The target was a VapC family toxin from a type II toxin-antitoxin system of Aureimonas leprariae, or possibly one domain of that protein. The binder was a nanobody of 112 residues. Both chains are numbered sequentially, so the nanobody positions do not follow a standard antibody scheme.

Target sequence: MKLLLDTHVLVWWLYKPELLSVPARKAINSGDNRLFVSAVSAYEIAAKHRLGKWPEVAELTREFDDILVSQSITSVPIASHQARMAALFHAEHRDPFDRLLAAQALSEEFHLITRDPVFAHFGVLTIW

Starting nanobody: EVQLVESGGGLVQAGGSLRLSCVASGIILSTRQMAWYRQPPGNERDWVATINKEATQYADSVKGRFTVSRDNAKNTLYLQMNSLEPEDTATYYCWDARTQIWGQGTLVTVSS

Folding the sequences together gives this model.
């Protein structure tokens, strides 16, 4: 499976893996699965750190790409067709970062590792 | 061109069962992530279930009562609905994730 980690799942995997559910940990640890993280998560992490809302991600903010490489996690850019898909969802959910993440999961056929039930409403398959 | 055509809707008494069909053309359904949605009268479209080759996932409101399945030889997606309740009254749509295409819908009315 191709696994897309939501922003908090990435941070928990790196710094507090005990906060992951058993199914999420099993999926991430399986050698049959490929791990992915979105540029959306890079933005969210850096923004929250800059605002003082997430001090523990200071190293991740500075070293994002190198840390992903060291963990064999592939970075996913936001493509223009994914941005248009996200904007055009008929769903009531208005958070642009969630909509972008959902569009990437649909277009790239990811399973999204997330505890947020909103993603199933976009038709995304989720693991938690 | 891609087309999804739902059928099997109708009037059913509470506690009854109904099976919806979605016939696909222009795609190979077995390779796709497909979903069922429903739109109750006067309300927004709600997610019901998603299926691909690796997993099937249901909304909490239908879990245990509804089952999604596929017949790959007929290129058809099914929604088996058991223990129907008046709250299940809606137009039901199938949907293909890759193309974002919807079917025309089939109306299910559950009477008390």
């Amino acid at each position: 499976m191709k696994l897309l980690l939501d922003t908090h799942v990435l941070v928990w995997w790196l710094y507090k893996p005990e906060l992951l559910s058993v199914p999420a940990r099993k999926a991430i640890n399986s050698g049959d699965n490929r791990l992915f993280v979105s540029a959306v998560s890079a933005y969210e992490i850096a923004a929250k750190h800059r605002l003082g809302k997430w001090p523990e991600v200071a190293e991740l903010t500075r070293e994002f790409d190198d840390i992903l490489v060291s963990q064999s996690i592939t970075s996913v850019p936001i493509a223009s067709h994914q941005a248009r898909m996200a904007a055009l969802f008929h769903a009531e959910h208005r958070d642009p970062f969630d909509r972008l993440l959902a569009a990437q999961a649909l277009s790239e056929e990811f399973h999204l590792i997330t505890r947020d039930p909103v993603f199933a409403h976009f038709g995304v398959l989720t693991i938690w | 061109e891609v087309q999804l055509v739902e059928s099997g809707g109708g009037l059913v008494q509470a506690g009854g069962s109904l099976r919806l069909s979605c016939v696909a053309s222009g795609i190979i359904l077995s390779t796709r992530q497909m979903a069922w949605y429903r739109q109750p009268p006067g309300n927004e479209r709600d997610w019901v279930a998603t299926i691909n080759k690796e997993a099937t996932q249901y909304a909490d409101s239908v879990k245990g009562r509804f089952t999604v399945s596929r017949d790959n030889a007929k290129n058809t997606l099914y929604l088996q609905m058991n223990s129907l309740e008046p709250e299940d009254t809606a137009t039901y749509y199938c949907w293909d994730a890759r193309t974002q295409i919807w079917g025309q819908g089939t109306l299910v009315t559950v009477s008390s």

The site centred on a stretch near the toxin's C-terminus, where helical Ala120, His121 and Phe122 led into a loop running from Gly123 to Ile127. Around it lay Met1 and His111 on strands, Met85, Leu106 and Ser107 on helices, and Phe89 and Glu92 in a loop. All structures and binding outcomes described here were estimated by computation, and none was measured.

In the starting complex, the nanobody's Gln33 and Tyr37 hydrogen-bonded to the target backbone, while its Trp47 lay against target Ala120 and His121. Several CDR2 side chains gathered around target Leu125, and CDR3 reached Met85, Leu106 and Glu109. Each step introduced one or two mutations into the best design so far, called the parent, and was judged against it.

The first step combined Asn52→Gly and Ala55→Arg in CDR2, and predicted affinity rose. Both original residues had rested on target Leu125. Gly52 only grazed that leucine, but Arg55 lay against target His111 and hydrogen-bonded to the backbone of Thr126, a pairing suited to a long side chain with a polar tip. Nearby, the nanobody's Gln57 gained contact with Leu125 and a hydrogen bond to the Val124 backbone, while its Glu54 left His111. This step alone could not divide the credit between the mutations. The double mutant became the parent.

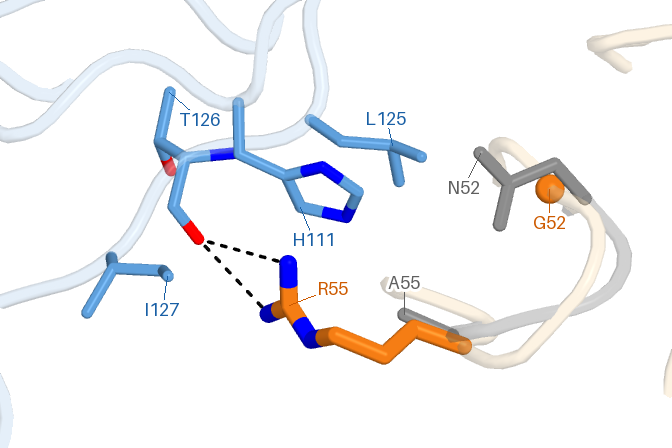
Asn52→Gly and Ala55→Arg are shown with old side chains in gray, new ones in orange, and target His111, Leu125, Thr126 and Ile127 in blue. Only one of the repeated predictions is pictured each time, with dashes for its possible hydrogen bonds; a bond that most other predictions lack is treated as absent in the text.

With Arg55→Gly, computed binding went down. The contact with target His111 and the hydrogen bond to Thr126 disappeared, leaving a glycine that scarcely reached Leu125. A new hydrogen bond from the backbone of nanobody Glu54 to His111 did not make up the difference. Because this mutation stood alone, it suggested that the arginine side chain was doing useful work, and Arg55 was kept.

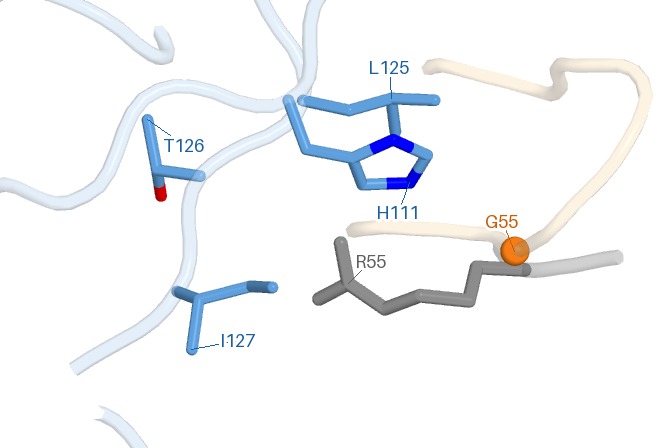
Arg55→Gly is shown beside target His111, Leu125, Thr126 and Ile127.

Thr50→Ile in CDR2, together with Arg98→Leu in CDR3, brought a predicted gain. Threonine had touched only target Leu125, whereas isoleucine spread across Ala120, Gly123 and Leu125. It kept threonine's branched shape while offering more hydrocarbon to a largely nonpolar patch. Leu98 gave up the arginine's salt bridge to target Glu109 and merely brushed Met85 and Ser107. In the framework, Asp46 gained a hydrogen bond to target His121, while Gln57 of CDR2 lost its recently acquired contacts with Val124 and Leu125. The broader packing of Ile50 was a plausible cause of the gain, though it was not isolated. Both mutations were carried forward.

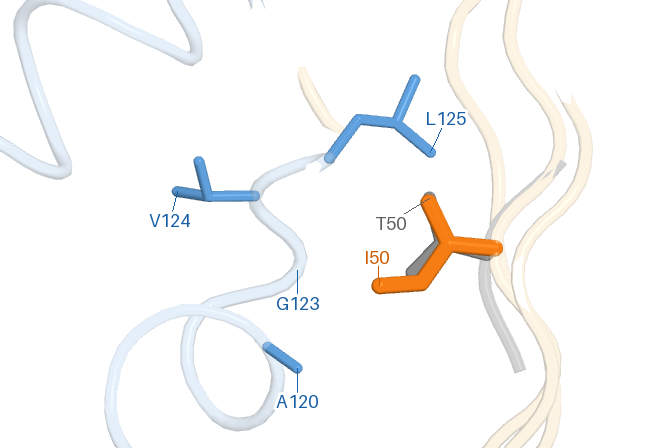
Thr50→Ile is shown against target Ala120, Gly123, Val124 and Leu125.

A large predicted loss followed Ile50→Gly with Arg55→Asn. No reliable complex emerged, so the new contacts could not be described. Glycine removed the side chain that had covered target Ala120, Gly123 and Leu125, and asparagine was probably too short to reproduce arginine's reach to His111 and Thr126. Either could have contributed, and the parent was retained.

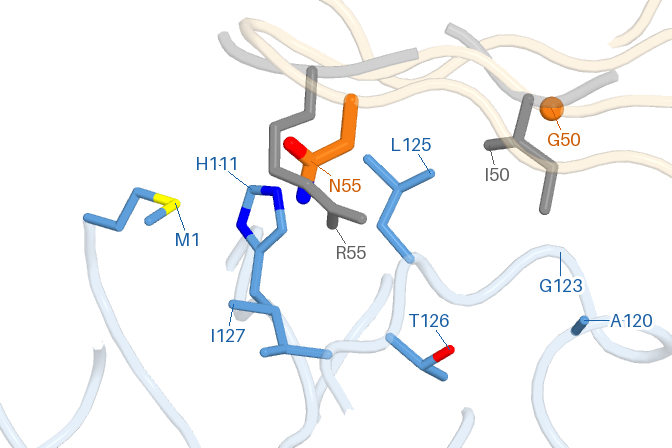
Ile50→Gly and Arg55→Asn are shown with target residues including His111, Ala120, Gly123, Leu125 and Thr126.

Glu54→Val left predicted affinity essentially unchanged. The CDR2 glutamate had made only glancing contact with target Met1. Valine settled against that methionine, and the neighbouring nanobody residue Lys53 formed a salt bridge with target Glu109. Both interactions looked chemically reasonable, yet they brought no net benefit, and the parent kept Glu54.

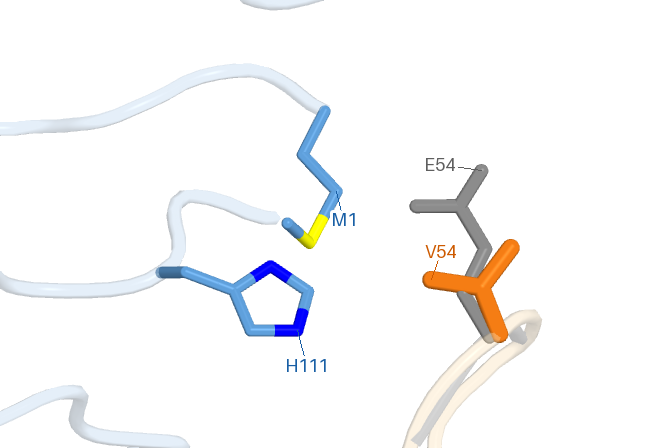
Glu54→Val is shown near target Met1 and His111.

At the same position, Glu54→Tyr sent computed binding sharply down. The ring lay against target Met1 and His111, the nanobody's Arg55 reached Ile127, and its Gln57 regained contact with Leu125. These added contacts did not explain the loss, a reminder that a more extensive interface need not be a more favorable one. The tyrosine was not kept.

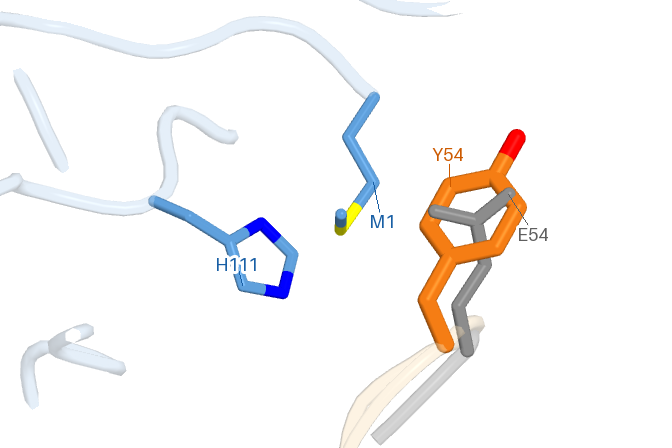
Glu54→Tyr is shown with target Met1 and His111.

When Gln57→Lys was paired with Trp95→Ile, predicted affinity fell steeply, and the nanobody could not be placed with confidence. Gln57 had hydrogen-bonded to both the backbone and the side chain of target Thr126. Its amide could donate and accept hydrogen bonds, whereas lysine's amino group could only donate. In CDR3, Trp95 had covered target Leu106 and Gly123 with a broad ring that isoleucine was unlikely to replace. The two effects could not be separated, and the parent stood.

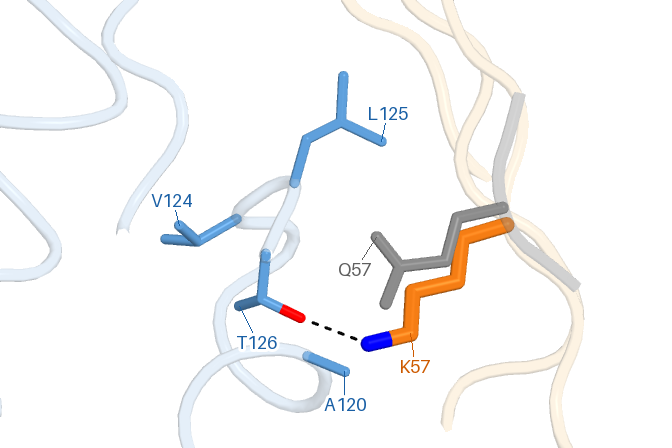
Gln57→Lys is shown near target Ala120, Val124, Leu125 and Thr126.

Gln100→Val in CDR3 produced a large predicted loss on its own. The glutamine, which had touched target Met85 in the starting design, lay against Phe89 in the parent. The variant had no dependable binding geometry. A short, branched valine may have failed to reach the target or may have altered the shape of CDR3, although the one modest contact at stake hardly accounted for so large an effect. Gln100 stayed.

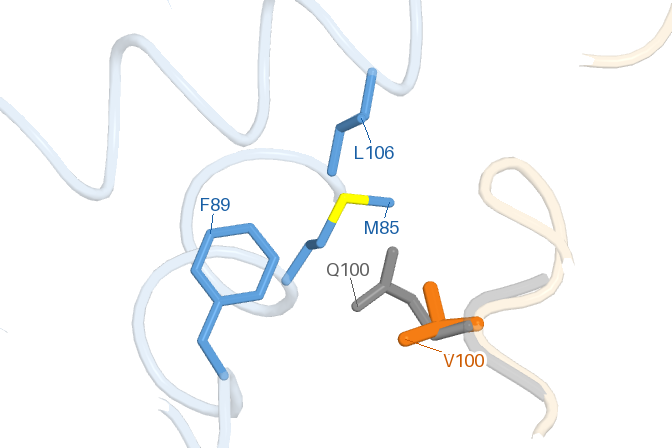
Gln100→Val is laid onto the parent's pose, with target Met85, Phe89 and Leu106.

Computed binding held about level with Gly52→Ser. Like glycine, serine only skimmed target Leu125, and it also brushed His111, against which the nanobody's Glu54 now rested again. There appeared to be room for a small polar side chain but little to gain from one, so the parent kept Gly52.

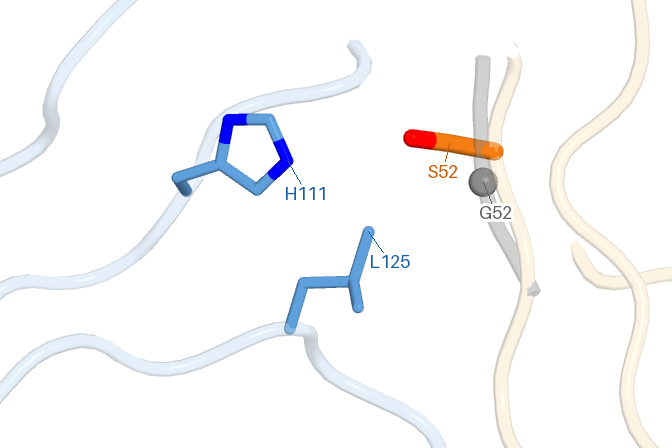
Gly52→Ser is shown beside target His111 and Leu125.

The next step, Glu54→Arg with Leu98→Trp, made predicted affinity fall markedly and yielded no credible complex. Both original residues had been at the margins of the interface, Glu54 near target Met1 and Leu98 near Met85 and Ser107, so little direct contact was given up. The trouble more likely came from what was added: a reversed charge and a longer side chain in CDR2, or a bulky ring in CDR3. Neither mutation was adopted.

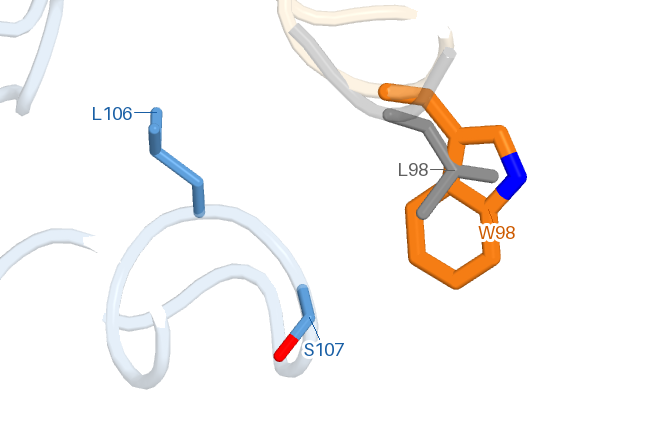
Leu98→Trp is shown near target Leu106 and Ser107.

Ile50→Tyr gave a large predicted loss, with no trustworthy placement on the toxin. Isoleucine had fitted against target Ala120, Gly123 and Leu125, where the small alanine and glycine allowed a close approach to the main chain. A long, rigid aromatic side chain was probably too much for that space. The parent kept Ile50.

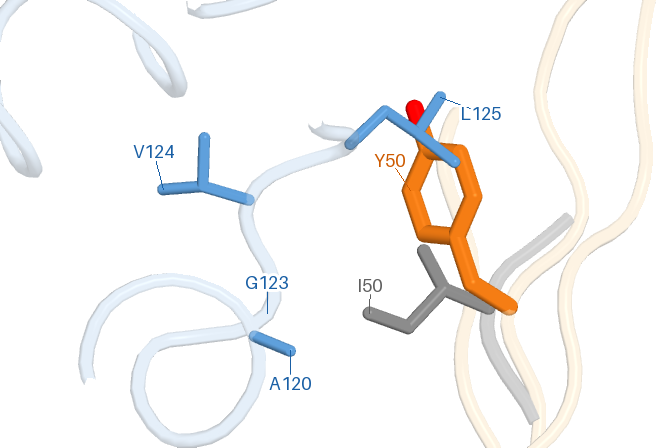
Ile50→Tyr is laid onto the parent's pose, with target Ala120, Gly123, Val124 and Leu125.

Combining Ile50→Thr with Arg55→Gly lowered computed binding. Threonine again touched only target Leu125, and glycine again lost the hold on His111 and Thr126. The nanobody's Asp46 also lost its hydrogen bond to His121, while new ones formed from its Glu54 backbone to His111 and from Gln57 to the Val124 backbone. Since Arg55→Gly had already caused a predicted loss by itself, this result did not establish how much Ile50 contributed. The parent was unchanged.

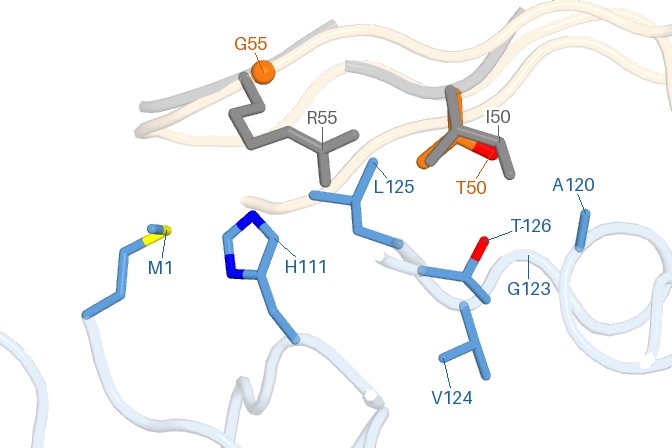
Ile50→Thr and Arg55→Gly are shown with target residues including His111, Ala120, Gly123, Leu125 and Thr126.

Ala97→Tyr and Gln100→Leu, both in CDR3, together caused a steep fall in predicted affinity and left the binding geometry uncertain. Ala97 had sat just within reach of target Leu106, where a tyrosine may have been crowded. Leucine replaced the glutamine that lay against target Phe89. The result was consistent with the earlier valine at position 100, but the accompanying tyrosine prevented a firm attribution. The pair was set aside.

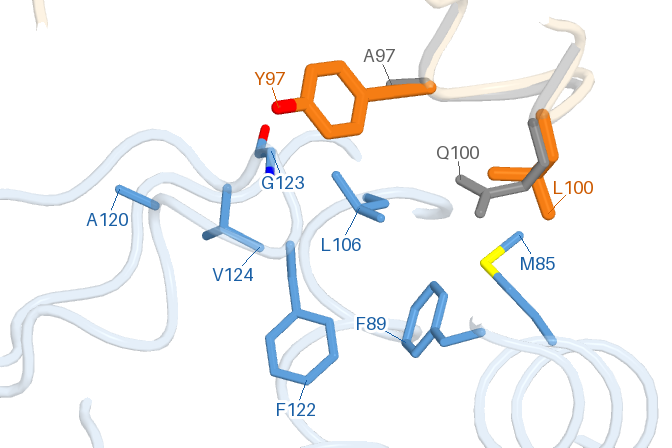
Ala97→Tyr and Gln100→Leu are laid onto the parent's pose, with target residues including Met85, Phe89, Leu106 and Phe122.

With Ile28→Asp in CDR1, computed binding went up. Neither residue made a persistent contact with the toxin, so the interface offered no direct explanation. Replacing a hydrophobic side chain with a charged one may have influenced the conformation of the loop or the nanobody's overall electrostatics. This variant became the parent.

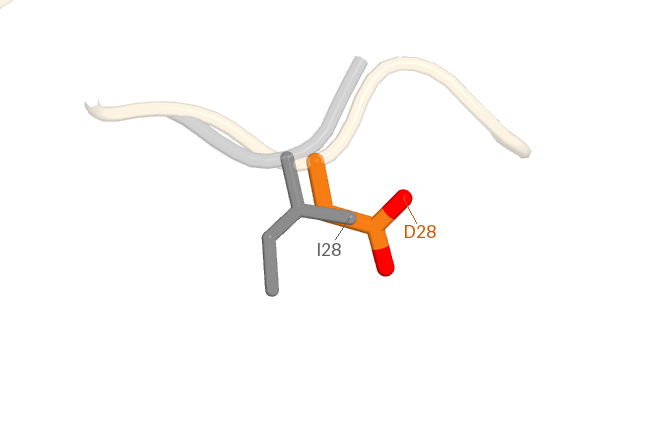
Ile28→Asp is shown with no target residue close enough to be drawn.

Ile50→Ala with Gly52→Leu led to a large predicted loss, and no convincing complex was obtained. Alanine removed most of the side chain that had covered target Ala120, Gly123 and Leu125, while leucine added bulk where glycine had sat close to Leu125. Moving hydrophobic volume along CDR2 apparently did not preserve the fit, though either mutation might have been responsible. Both were discarded.

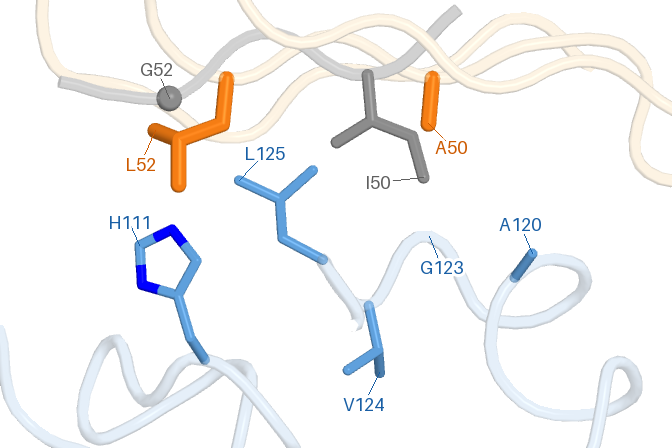
Ile50→Ala and Gly52→Leu are shown with target His111, Ala120, Gly123, Val124 and Leu125.

Predicted affinity dropped sharply with Gly52→Met, which also lacked a reliable placement. Here nothing else had changed. Despite its flexibility and its chemical suitability for target Leu125, methionine seemed too large for a position that had accommodated glycine, serine and, in the starting design, asparagine. Gly52 remained.

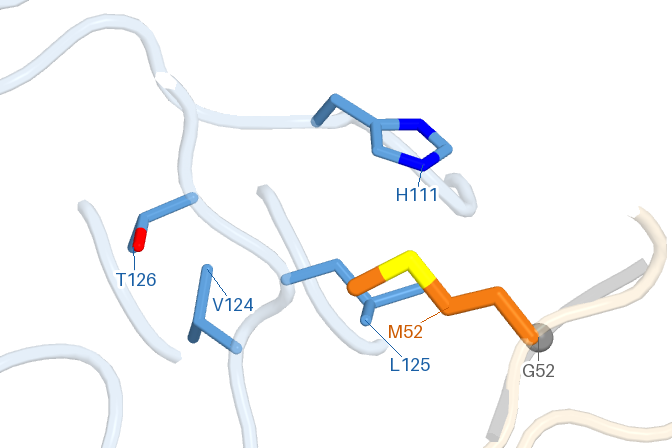
Gly52→Met is laid onto the parent's pose, with target His111, Val124, Leu125 and Thr126.

For Gly52→Ile, computed binding went far down and the arrangement of the complex was uncertain. Glycine's light contact with target Leu125 evidently did not mark a cavity waiting to be filled. Isoleucine, branched close to the backbone, may have crowded the interface or distorted CDR2, and it was not retained.

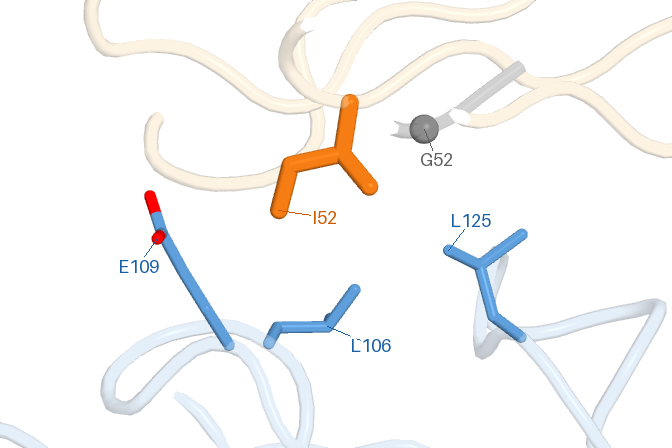
Gly52→Ile is shown with target Leu106, Glu109 and Leu125.

Ile50→Asn with Trp95→Phe resulted in a large predicted loss. Asparagine still touched target Gly123 and hydrogen-bonded to the Val124 backbone, but it no longer covered Ala120 or Leu125. The smaller ring of Phe95 made no lasting contact where tryptophan had met Leu106 and Gly123, although the nanobody's Ala97 now rested on Leu106. Framework hydrogen bonds from Tyr37 to the Gly123 backbone and from Asp46 to His121 were lost as well. The pair appeared to loosen the centre of the interface, and the parent was kept.

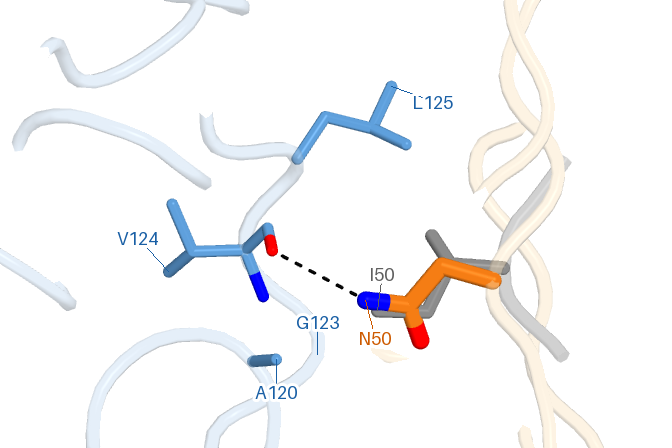
Ile50→Asn is shown against target Ala120, Gly123, Val124 and Leu125.

The best design overall carried Ile28→Asp, Thr50→Ile, Asn52→Gly, Ala55→Arg and Arg98→Leu. Its predicted binding was far better than that of the starting nanobody, and its interface was modelled with confidence.

Final nanobody: EVQLVESGGGLVQAGGSLRLSCVASGIDLSTRQMAWYRQPPGNERDWVAIIGKERTQYADSVKGRFTVSRDNAKNTLYLQMNSLEPEDTATYYCWDALTQIWGQGTLVTVSS

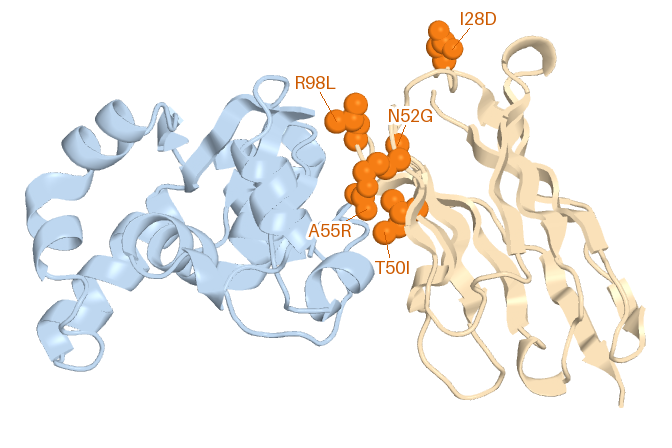
The final complex is shown with the target in pale blue, the nanobody in pale orange, and side chains that differ from the start as orange spheres.

The predictions favored a binder that hydrogen-bonded to the toxin's exposed backbone between His121 and Thr126 and packed closely around it. Nanobody Gln33 bonded to the Gly123 backbone, Tyr37 to that of His121 and Gly123, and Asp46 to His121, while Trp47 covered Ala120 and His121. These four positions were never varied, nor was Glu44, which remained close to the like charge of target Glu92. Among the positions tested, the preferred arrangement had a medium-sized, branched hydrophobic residue at 50 over Ala120, Gly123 and Leu125, a very small residue at 52, and a long hydrogen-bond donor at 55, where arginine reached Met1, His111 and Thr126. The amide of Gln57 at Thr126 and the broad ring of Trp95 on Leu106 and Gly123 also appeared worth preserving, although both were changed only in double mutants.

Outside this core, the predictions favored aspartate over isoleucine at 28 and glutamine over valine at 100, for reasons the contacts left unclear, and they did not require the salt bridge from position 98. They argued against tyrosine at 50 or 54, large hydrophobic side chains at 52, and removal of the arginine at 55.